Client: How does a binder grip a site where greasy aromatic rings lie among arginines and exposed loop backbone? The target is a DUF4248 domain-containing protein from Parabacteroides.

Target sequence: MKTEEQTVGSDYGIERSWGYQELAILYFPHIKPESATRQLGRWISVSRELMSQLTANGWKPGRKLLTPKQAACIFRHLGPPGC

Starting minibinder, 86 residues: SLEDAIKKIFEMLINGTIDEKEILRILEGLSSEDIEKLMVELADRLPAEAKKKAKSGEEAIRKMFKTLREFHKQMSKILAYLAARQ

Structure prediction before any mutation:
Amino acid sequence: MKTEEQTVGSDYGIERSWGYQELAILYFPHIKPESATRQLGRWISVSRELMSQLTANGWKPGRKLLTPKQAACIFRHLGPPGC
Amino acid sequence: SLEDAIKKIFEMLINGTIDEKEILRILEGLSSEDIEKLMVELADRLPAEAKKKAKSGEEAIRKMFKTLREFHKQMSKILAYLAARQ
Repeated sequence: MKTEEQTVGSDYGIERSWGYQELAILYFPHIKPESATRQLGRWISVSRELMSQLTANGWKPGRKLLTPKQAACIFRHLGPPGC
Repeated sequence: SLEDAIKKIFEMLINGTIDEKEILRILEGLSSEDIEKLMVELADRLPAEAKKKAKSGEEAIRKMFKTLREFHKQMSKILAYLAARQ
């Protein structure tokens, strides 16, 4: 069995695509995934600057995938996802 | 009660003050189902409060979210502690 995954090679600063739900559950642990996606959406919606930068990078509500630039916008405004 | 727990945590988050001992006391008394309900209810209340505070600048949103992230870290630590105590 593989040992627990540590942060080696999985630095939050490494650019990659993210699943929207994948990111949401890291920001909002302890609730159901569909609730976490709703919560991430609400914090994005009240954050005018974040919404503006995401939109400028091609993001729209309801997208299931985030480009590396879109994820970086979220990390910059909300901080890296917890683990 | 669950509503009392929600109100206490909500006040911590909007004031930006995290009291680890009080969070432990609150979480000790909640089932996993109630903790999820608490998180959903806080999530329903916090963005609107952040939006109201953001009228004086969007930094209030980031600060409140940062406090929420700190709460999540404390909650995870406390839940692990309680599980180990069982």

Consultant: In general, it must cover the rings without stranding polar groups away from water and partners. All structures and outcomes here are computed, not measured. Edited positions are always the binder's, and the residues they touch are the target's.

Client: What happens with E36W, V40I and P47R, on helix 3?

Consultant: E36 touches target I31 and hydrogen-bonds to the K32 backbone, V40 grazes I31, S35 and R38, and P47 rests on R42, W43 and V46. Predicted affinity is far lower than for the parent, meaning the best design so far. No reliable binding arrangement emerges. Three larger side chains may crowd the interface, and the starting design remains the parent.

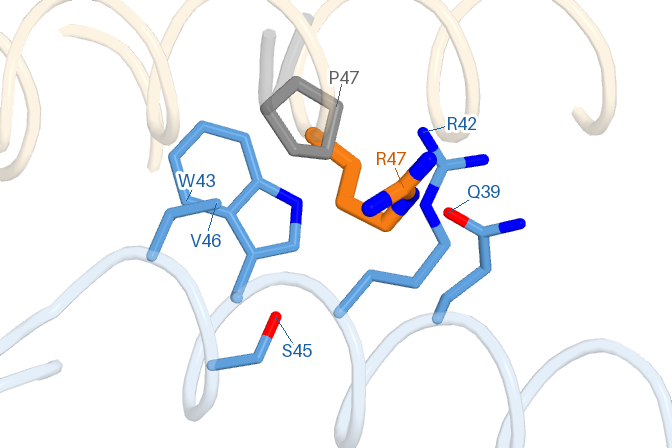
P47R overlaid on the parent's pose near target R42, W43 and V46, with the old side chain gray, the new one orange and target residues blue. The close-ups each come from a single predicted structure, whose polar contacts are dashed; the text follows the consensus of the predictions, so the two can differ.

Client: And M39Y, with F65I and R69T on helix 4?

Consultant: M39 touches target I31, F65 nestles among Y27, F28, W43 and L78, and R69 hydrogen-bonds to the L78 and P80 backbone. The modelled interaction gets much weaker, and the binder's placement is uncertain. Isoleucine may underfill the aromatic cluster, while threonine probably lacks arginine's reach.

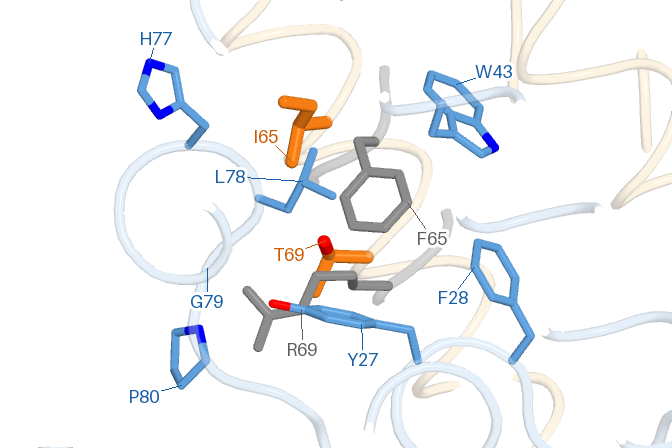
F65I and R69T overlaid on the parent's pose, near target F28, W43, L78 and P80.

Client: What about A43Q, D44Y and F65V?

Consultant: A43 touches target Q39, D44 forms salt bridges with R38 and R42, and F65 sits in the aromatic cluster. Predicted affinity decreases sharply, with no trustworthy complex to inspect. Removing either the charge or the central ring could be responsible.

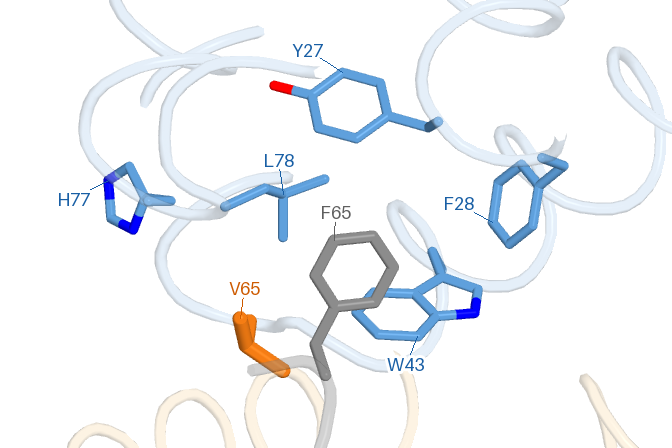
F65V beside target Y27, F28, W43 and L78.

Client: How do P47N, K51M and F65I fare?

Consultant: P47 and K51 both touch target V46, while P47 and F65 share target W43. This variant underperforms badly in silico and cannot be placed reliably. F65I recurs, which raises suspicion without isolating it.

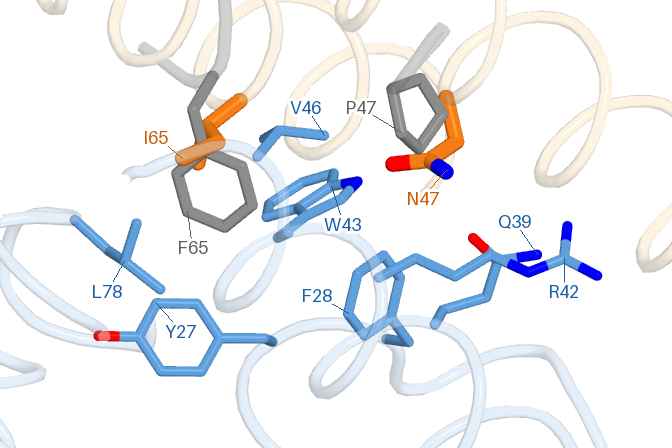
F65I and P47N around target F28, R42, W43 and V46.

Client: Suppose the edits are F65R, R69K and H72Q.

Consultant: F65 and R69 meet the target's cluster and C-terminal loop, while H72 bonds to its Y27 backbone and touches F28 and P29. Predicted affinity is lower. R65 still lies against target Y27, W43 and L78 but misses F28. K69 keeps only the P80 bond, and Q72 keeps the Y27 bond but also leaves F28. Binder E58 loses its backbone bonds too. Arginine's long chain may be only a partial substitute for a ring.

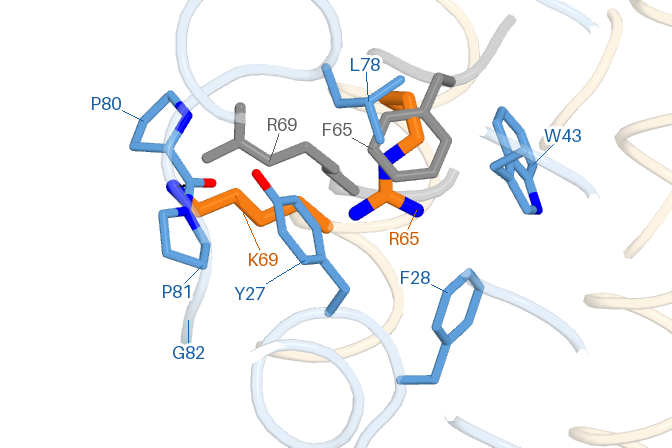
F65R and R69K near target Y27, W43, L78 and P80.

Client: What of I61S, F65K and H72Q?

Consultant: I61 rests on target W43 and S47, and F65 and H72 both reach Y27 and F28. The set is predicted to impair binding severely, leaving no dependable geometry. Two polar replacements probably strip hydrophobic cover from target W43.

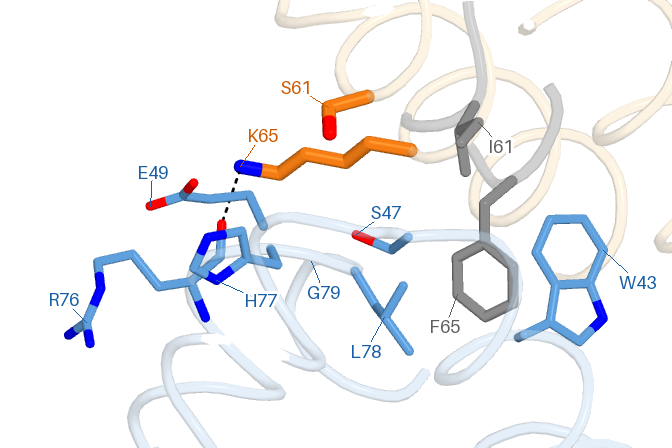
F65K and I61S near target W43, S47 and L78.

Client: And E58R, I61N and M75N?

Consultant: E58 bonds to the backbone of target R48 and E49, I61 covers W43, and M75 touches H30. Predicted affinity is much lower, and the new contacts are uncertain. Arginine might be repelled by target R48, and asparagine is likely a poor cover for tryptophan.

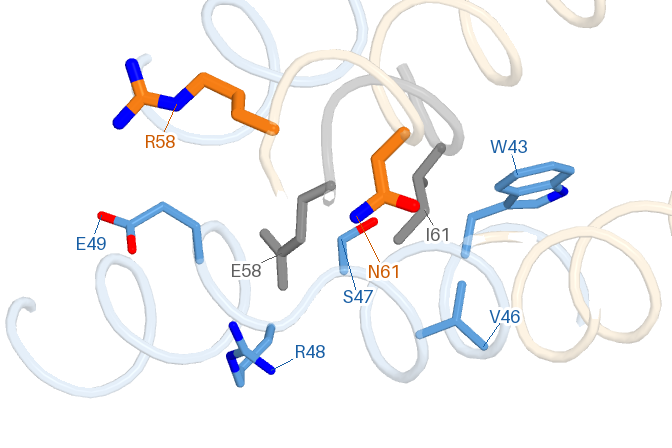
E58R and I61N overlaid on the parent's pose, near target W43, S47, R48 and E49.

Client: What do D44E, I61S and R69T do?

Consultant: D44 pairs with target R38 and R42, I61 meets W43 and S47, and R69 holds the loop backbone. The modelled interaction gets far weaker, without a convincing docked position. D44E preserves the charge, so the other two edits seem likelier causes, although its extra length could matter.

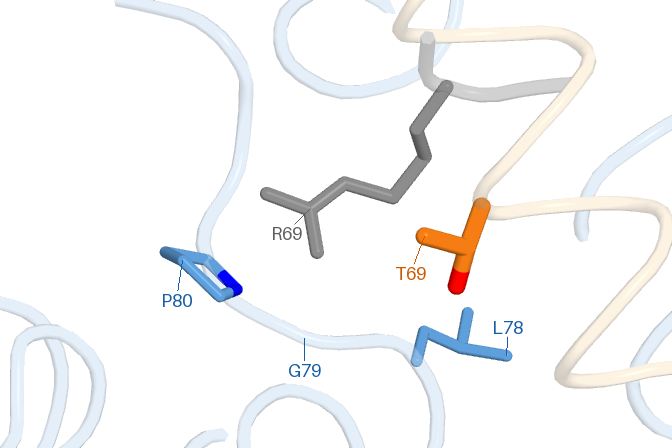
R69T beside target L78, G79 and P80.

Client: How about E58L, M64L and F65V?

Consultant: E58 meets target R48 and E49, and both M64 and F65 lean on W43. Predicted affinity decreases greatly, and the arrangement is unresolved. All three replacements are hydrophobic, suggesting that greasiness cannot replace shape and polar contacts. The parent is still the starting design.

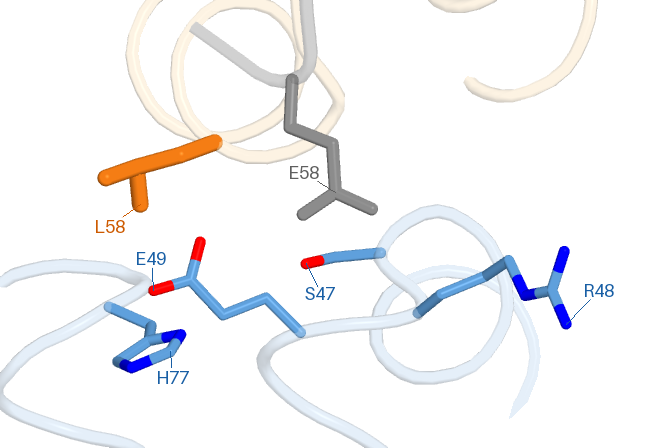
E58L beside target S47, R48 and E49.

Client: What comes of A43I, H72Q and S76D?

Consultant: A43 touches target Q39, H72 lies along Y27, F28 and P29, and S76 hydrogen-bonds to H30. Predicted affinity is far higher, and this variant becomes the parent. I43 reaches target F28 and I31 as well as Q39, plausibly filling space that alanine leaves empty. Q72 keeps the Y27 backbone bond and touches H30, D76 bonds to H30, and binder K73 gains a bond to the C83 backbone. No edit earns the credit alone.

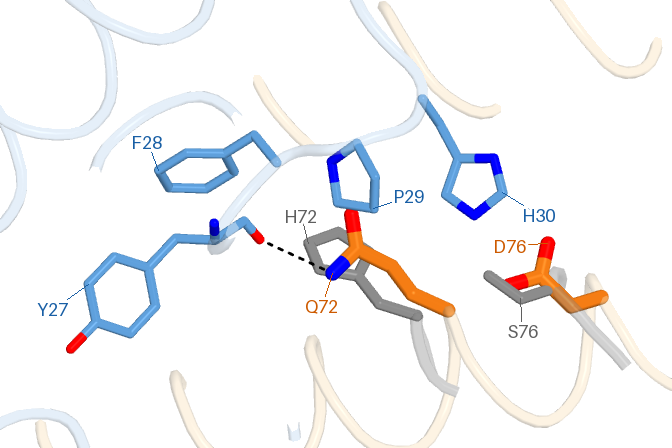
H72Q and S76D along target Y27, F28, P29 and H30.

Client: From there, what about K51Y, F65V and K73F?

Consultant: K51 touches target V46, F65 fills the cluster, and K73 bonds to C83. The variant underperforms in silico. Y51 adds a bond to the target V46 backbone, but V65 loses Y27 and F28, and F73 finds no lasting partner. Those losses apparently outweigh the gain.

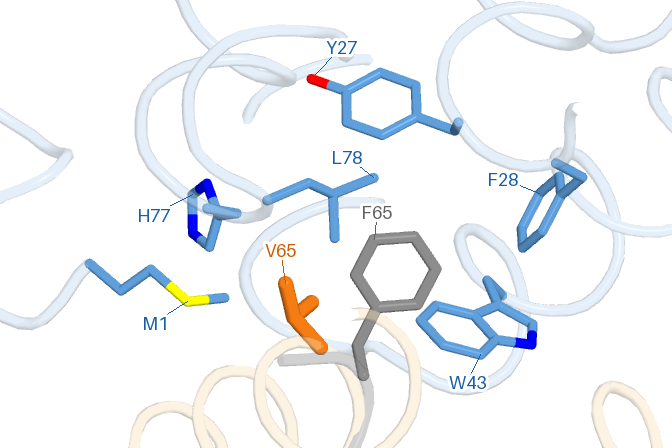
F65V among target Y27, F28, W43 and L78.

Client: And E36D, V40D and P47A?

Consultant: In this parent, E36 has no consistent contact, V40 brushes target I31, and P47 rests on R42 and W43. Predicted affinity increases, so these edits carry into the new parent. D36 touches target I31 and bonds to the K32 backbone, D40 forms a salt bridge with R38 and hydrogen bonds with Q39, and A47 keeps proline's partners. Binder I43 now reaches target W43. Acids plausibly suit this basic stretch, and alanine may relax the helix.

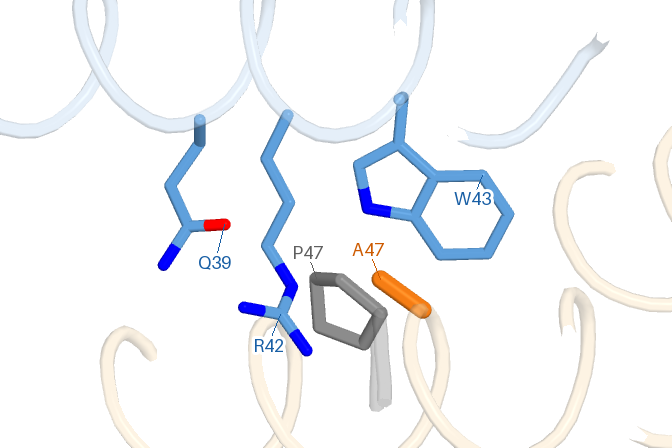
P47A beside target Q39, R42 and W43.

Client: What follows from A47T, R62N and R69L?

Consultant: A47 sits on target R42 and W43, R62 skims R76 and H77, and R69 touches Y27 and bonds to the P80 backbone. The modelled interaction gets much weaker. T47 adds hydrogen bonds to target Q39 and W43, but L69 cannot keep the P80 bond, and binder D36 loses its contacts. Leucine may release the loop, or branched threonine may nudge helix 3.

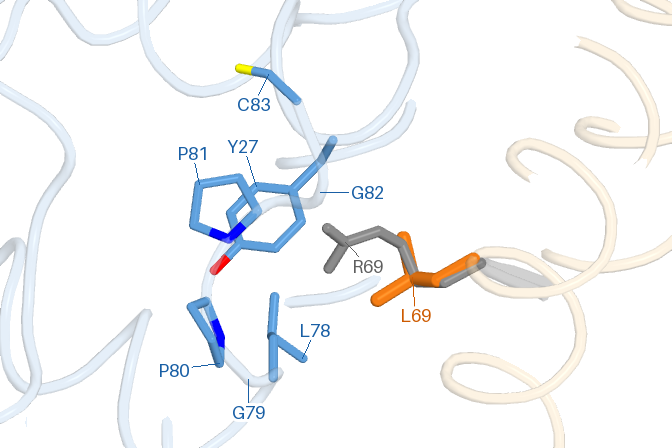
R69L near target Y27, P80 and C83.

Client: How do D36N, I43L and E58K compare?

Consultant: D36 holds target I31 and K32, I43 spans F28, I31, Q39 and W43, and E58 bonds along S47 to E49, despite E49's like charge. Together the edits are predicted to impair binding greatly. K58 forms a salt bridge with target E49 but drops the hydrogen bonds, N36 makes only glancing contact, and L43 loses W43. One favorable charge pair evidently cannot offset a looser fit.

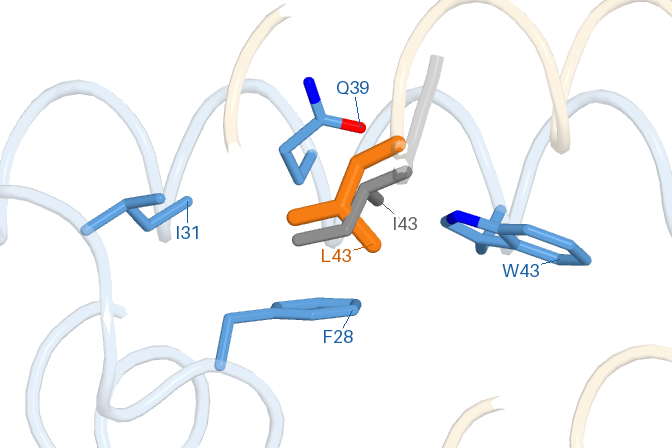
I43L among target F28, I31, Q39 and W43.

Client: What about E58Q, R69Q and M75S?

Consultant: E58 bonds along target S47 to E49, R69 meets Y27 and P80, and M75 touches H30. Predicted affinity is essentially unchanged, and the parent stays. Q58 merely touches target E49, S75 hardly reaches H30, and Q69 keeps the P80 bond while touching C83. Binder positions 58 and 75 seem tolerant, though relief of charge repulsion could mask a loss.

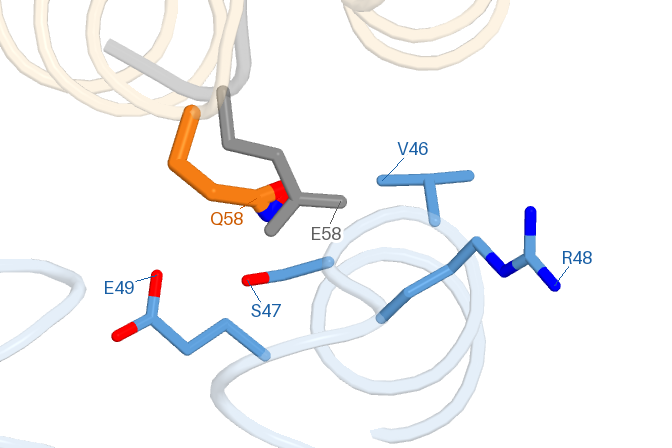
E58Q beside target S47, R48 and E49.

Client: And D40Y, A47W and D76L?

Consultant: D40 engages target R38 and Q39, A47 touches R42 and W43, and D76 bonds to H30. Predicted affinity decreases. Y40 and W47 bond to the target's K32 and R42 backbone respectively, and L76 rests against H30. However, position 40's salt bridge, the H30 bond and binder D36's contacts disappear. Bulk seems a poor trade for those polar pairings.

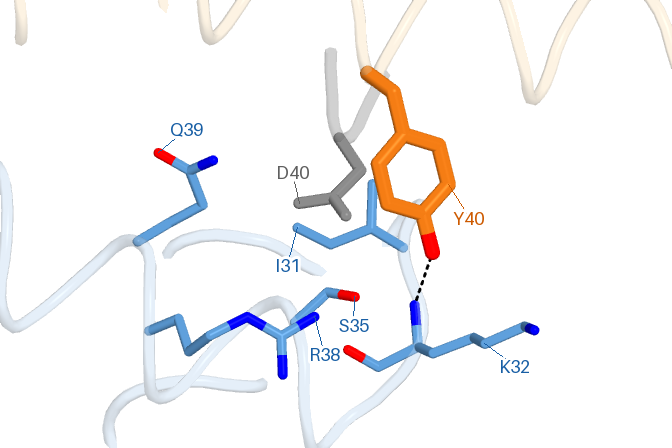
D40Y near target I31, K32, S35 and R38.

Client: What happens with A47M, F65M and Q72Y?

Consultant: A47 meets target R42 and W43, F65 occupies the cluster, and Q72 engages Y27 and H30. The modelled interaction gets weaker. Yet all three keep their partners, with M47 adding target V46 and Y72 adding F28 and P29. Only binder R69's contact with Y27 goes, so the contacts do not readily explain this result.

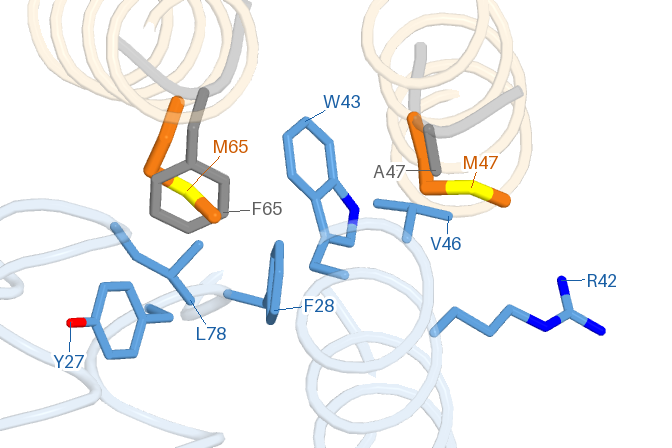
F65M and A47M around target Y27, F28, W43 and V46.

Client: Which design is best overall?

Consultant: The one carrying E36D, V40D, A43I, P47A, H72Q and S76D. Its predicted affinity is far higher than the starting design's, and its interface is modelled with confidence.

Final sequence: SLEDAIKKIFEMLINGTIDEKEILRILEGLSSEDIDKLMDELIDRLAAEAKKKAKSGEEAIRKMFKTLREFQKQMDKILAYLAARQ

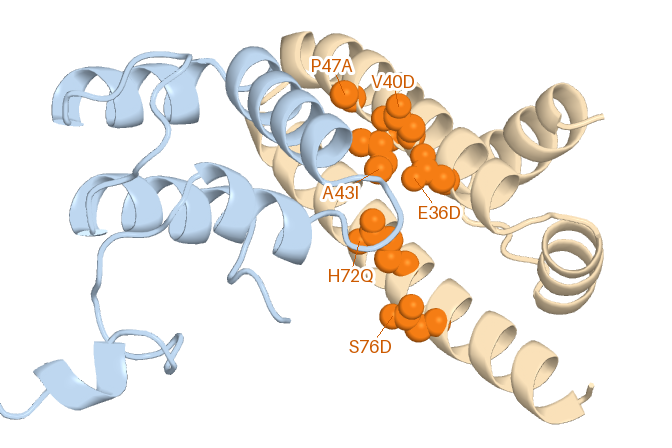
The final complex, with the target pale blue, the binder pale orange and side chains differing from the start as orange spheres.

Client: So what does this target want from a binder?

Consultant: The predictions favor a hydrophobic center over target F28 and W43, built from binder F65, I61 and I43, with support from L46, A50, M64 and L68. Small alanine appears to suit position 47. Around that center they favor aspartates at binder 40 and 44 for target R38 and Q39, at 36 for the K32 backbone, and at 76 for H30. Binder positions 69, 72 and 73 call for long hydrogen-bond donors that reach the target backbone at P80, Y27 and C83, respectively.

They argue against replacing binder F65, making position 61 polar, putting threonine or leucine at 69, or adding bulk at 40 and 47. Every variant doing so underperforms in silico, but because the edits come in groups, each preference remains an inference.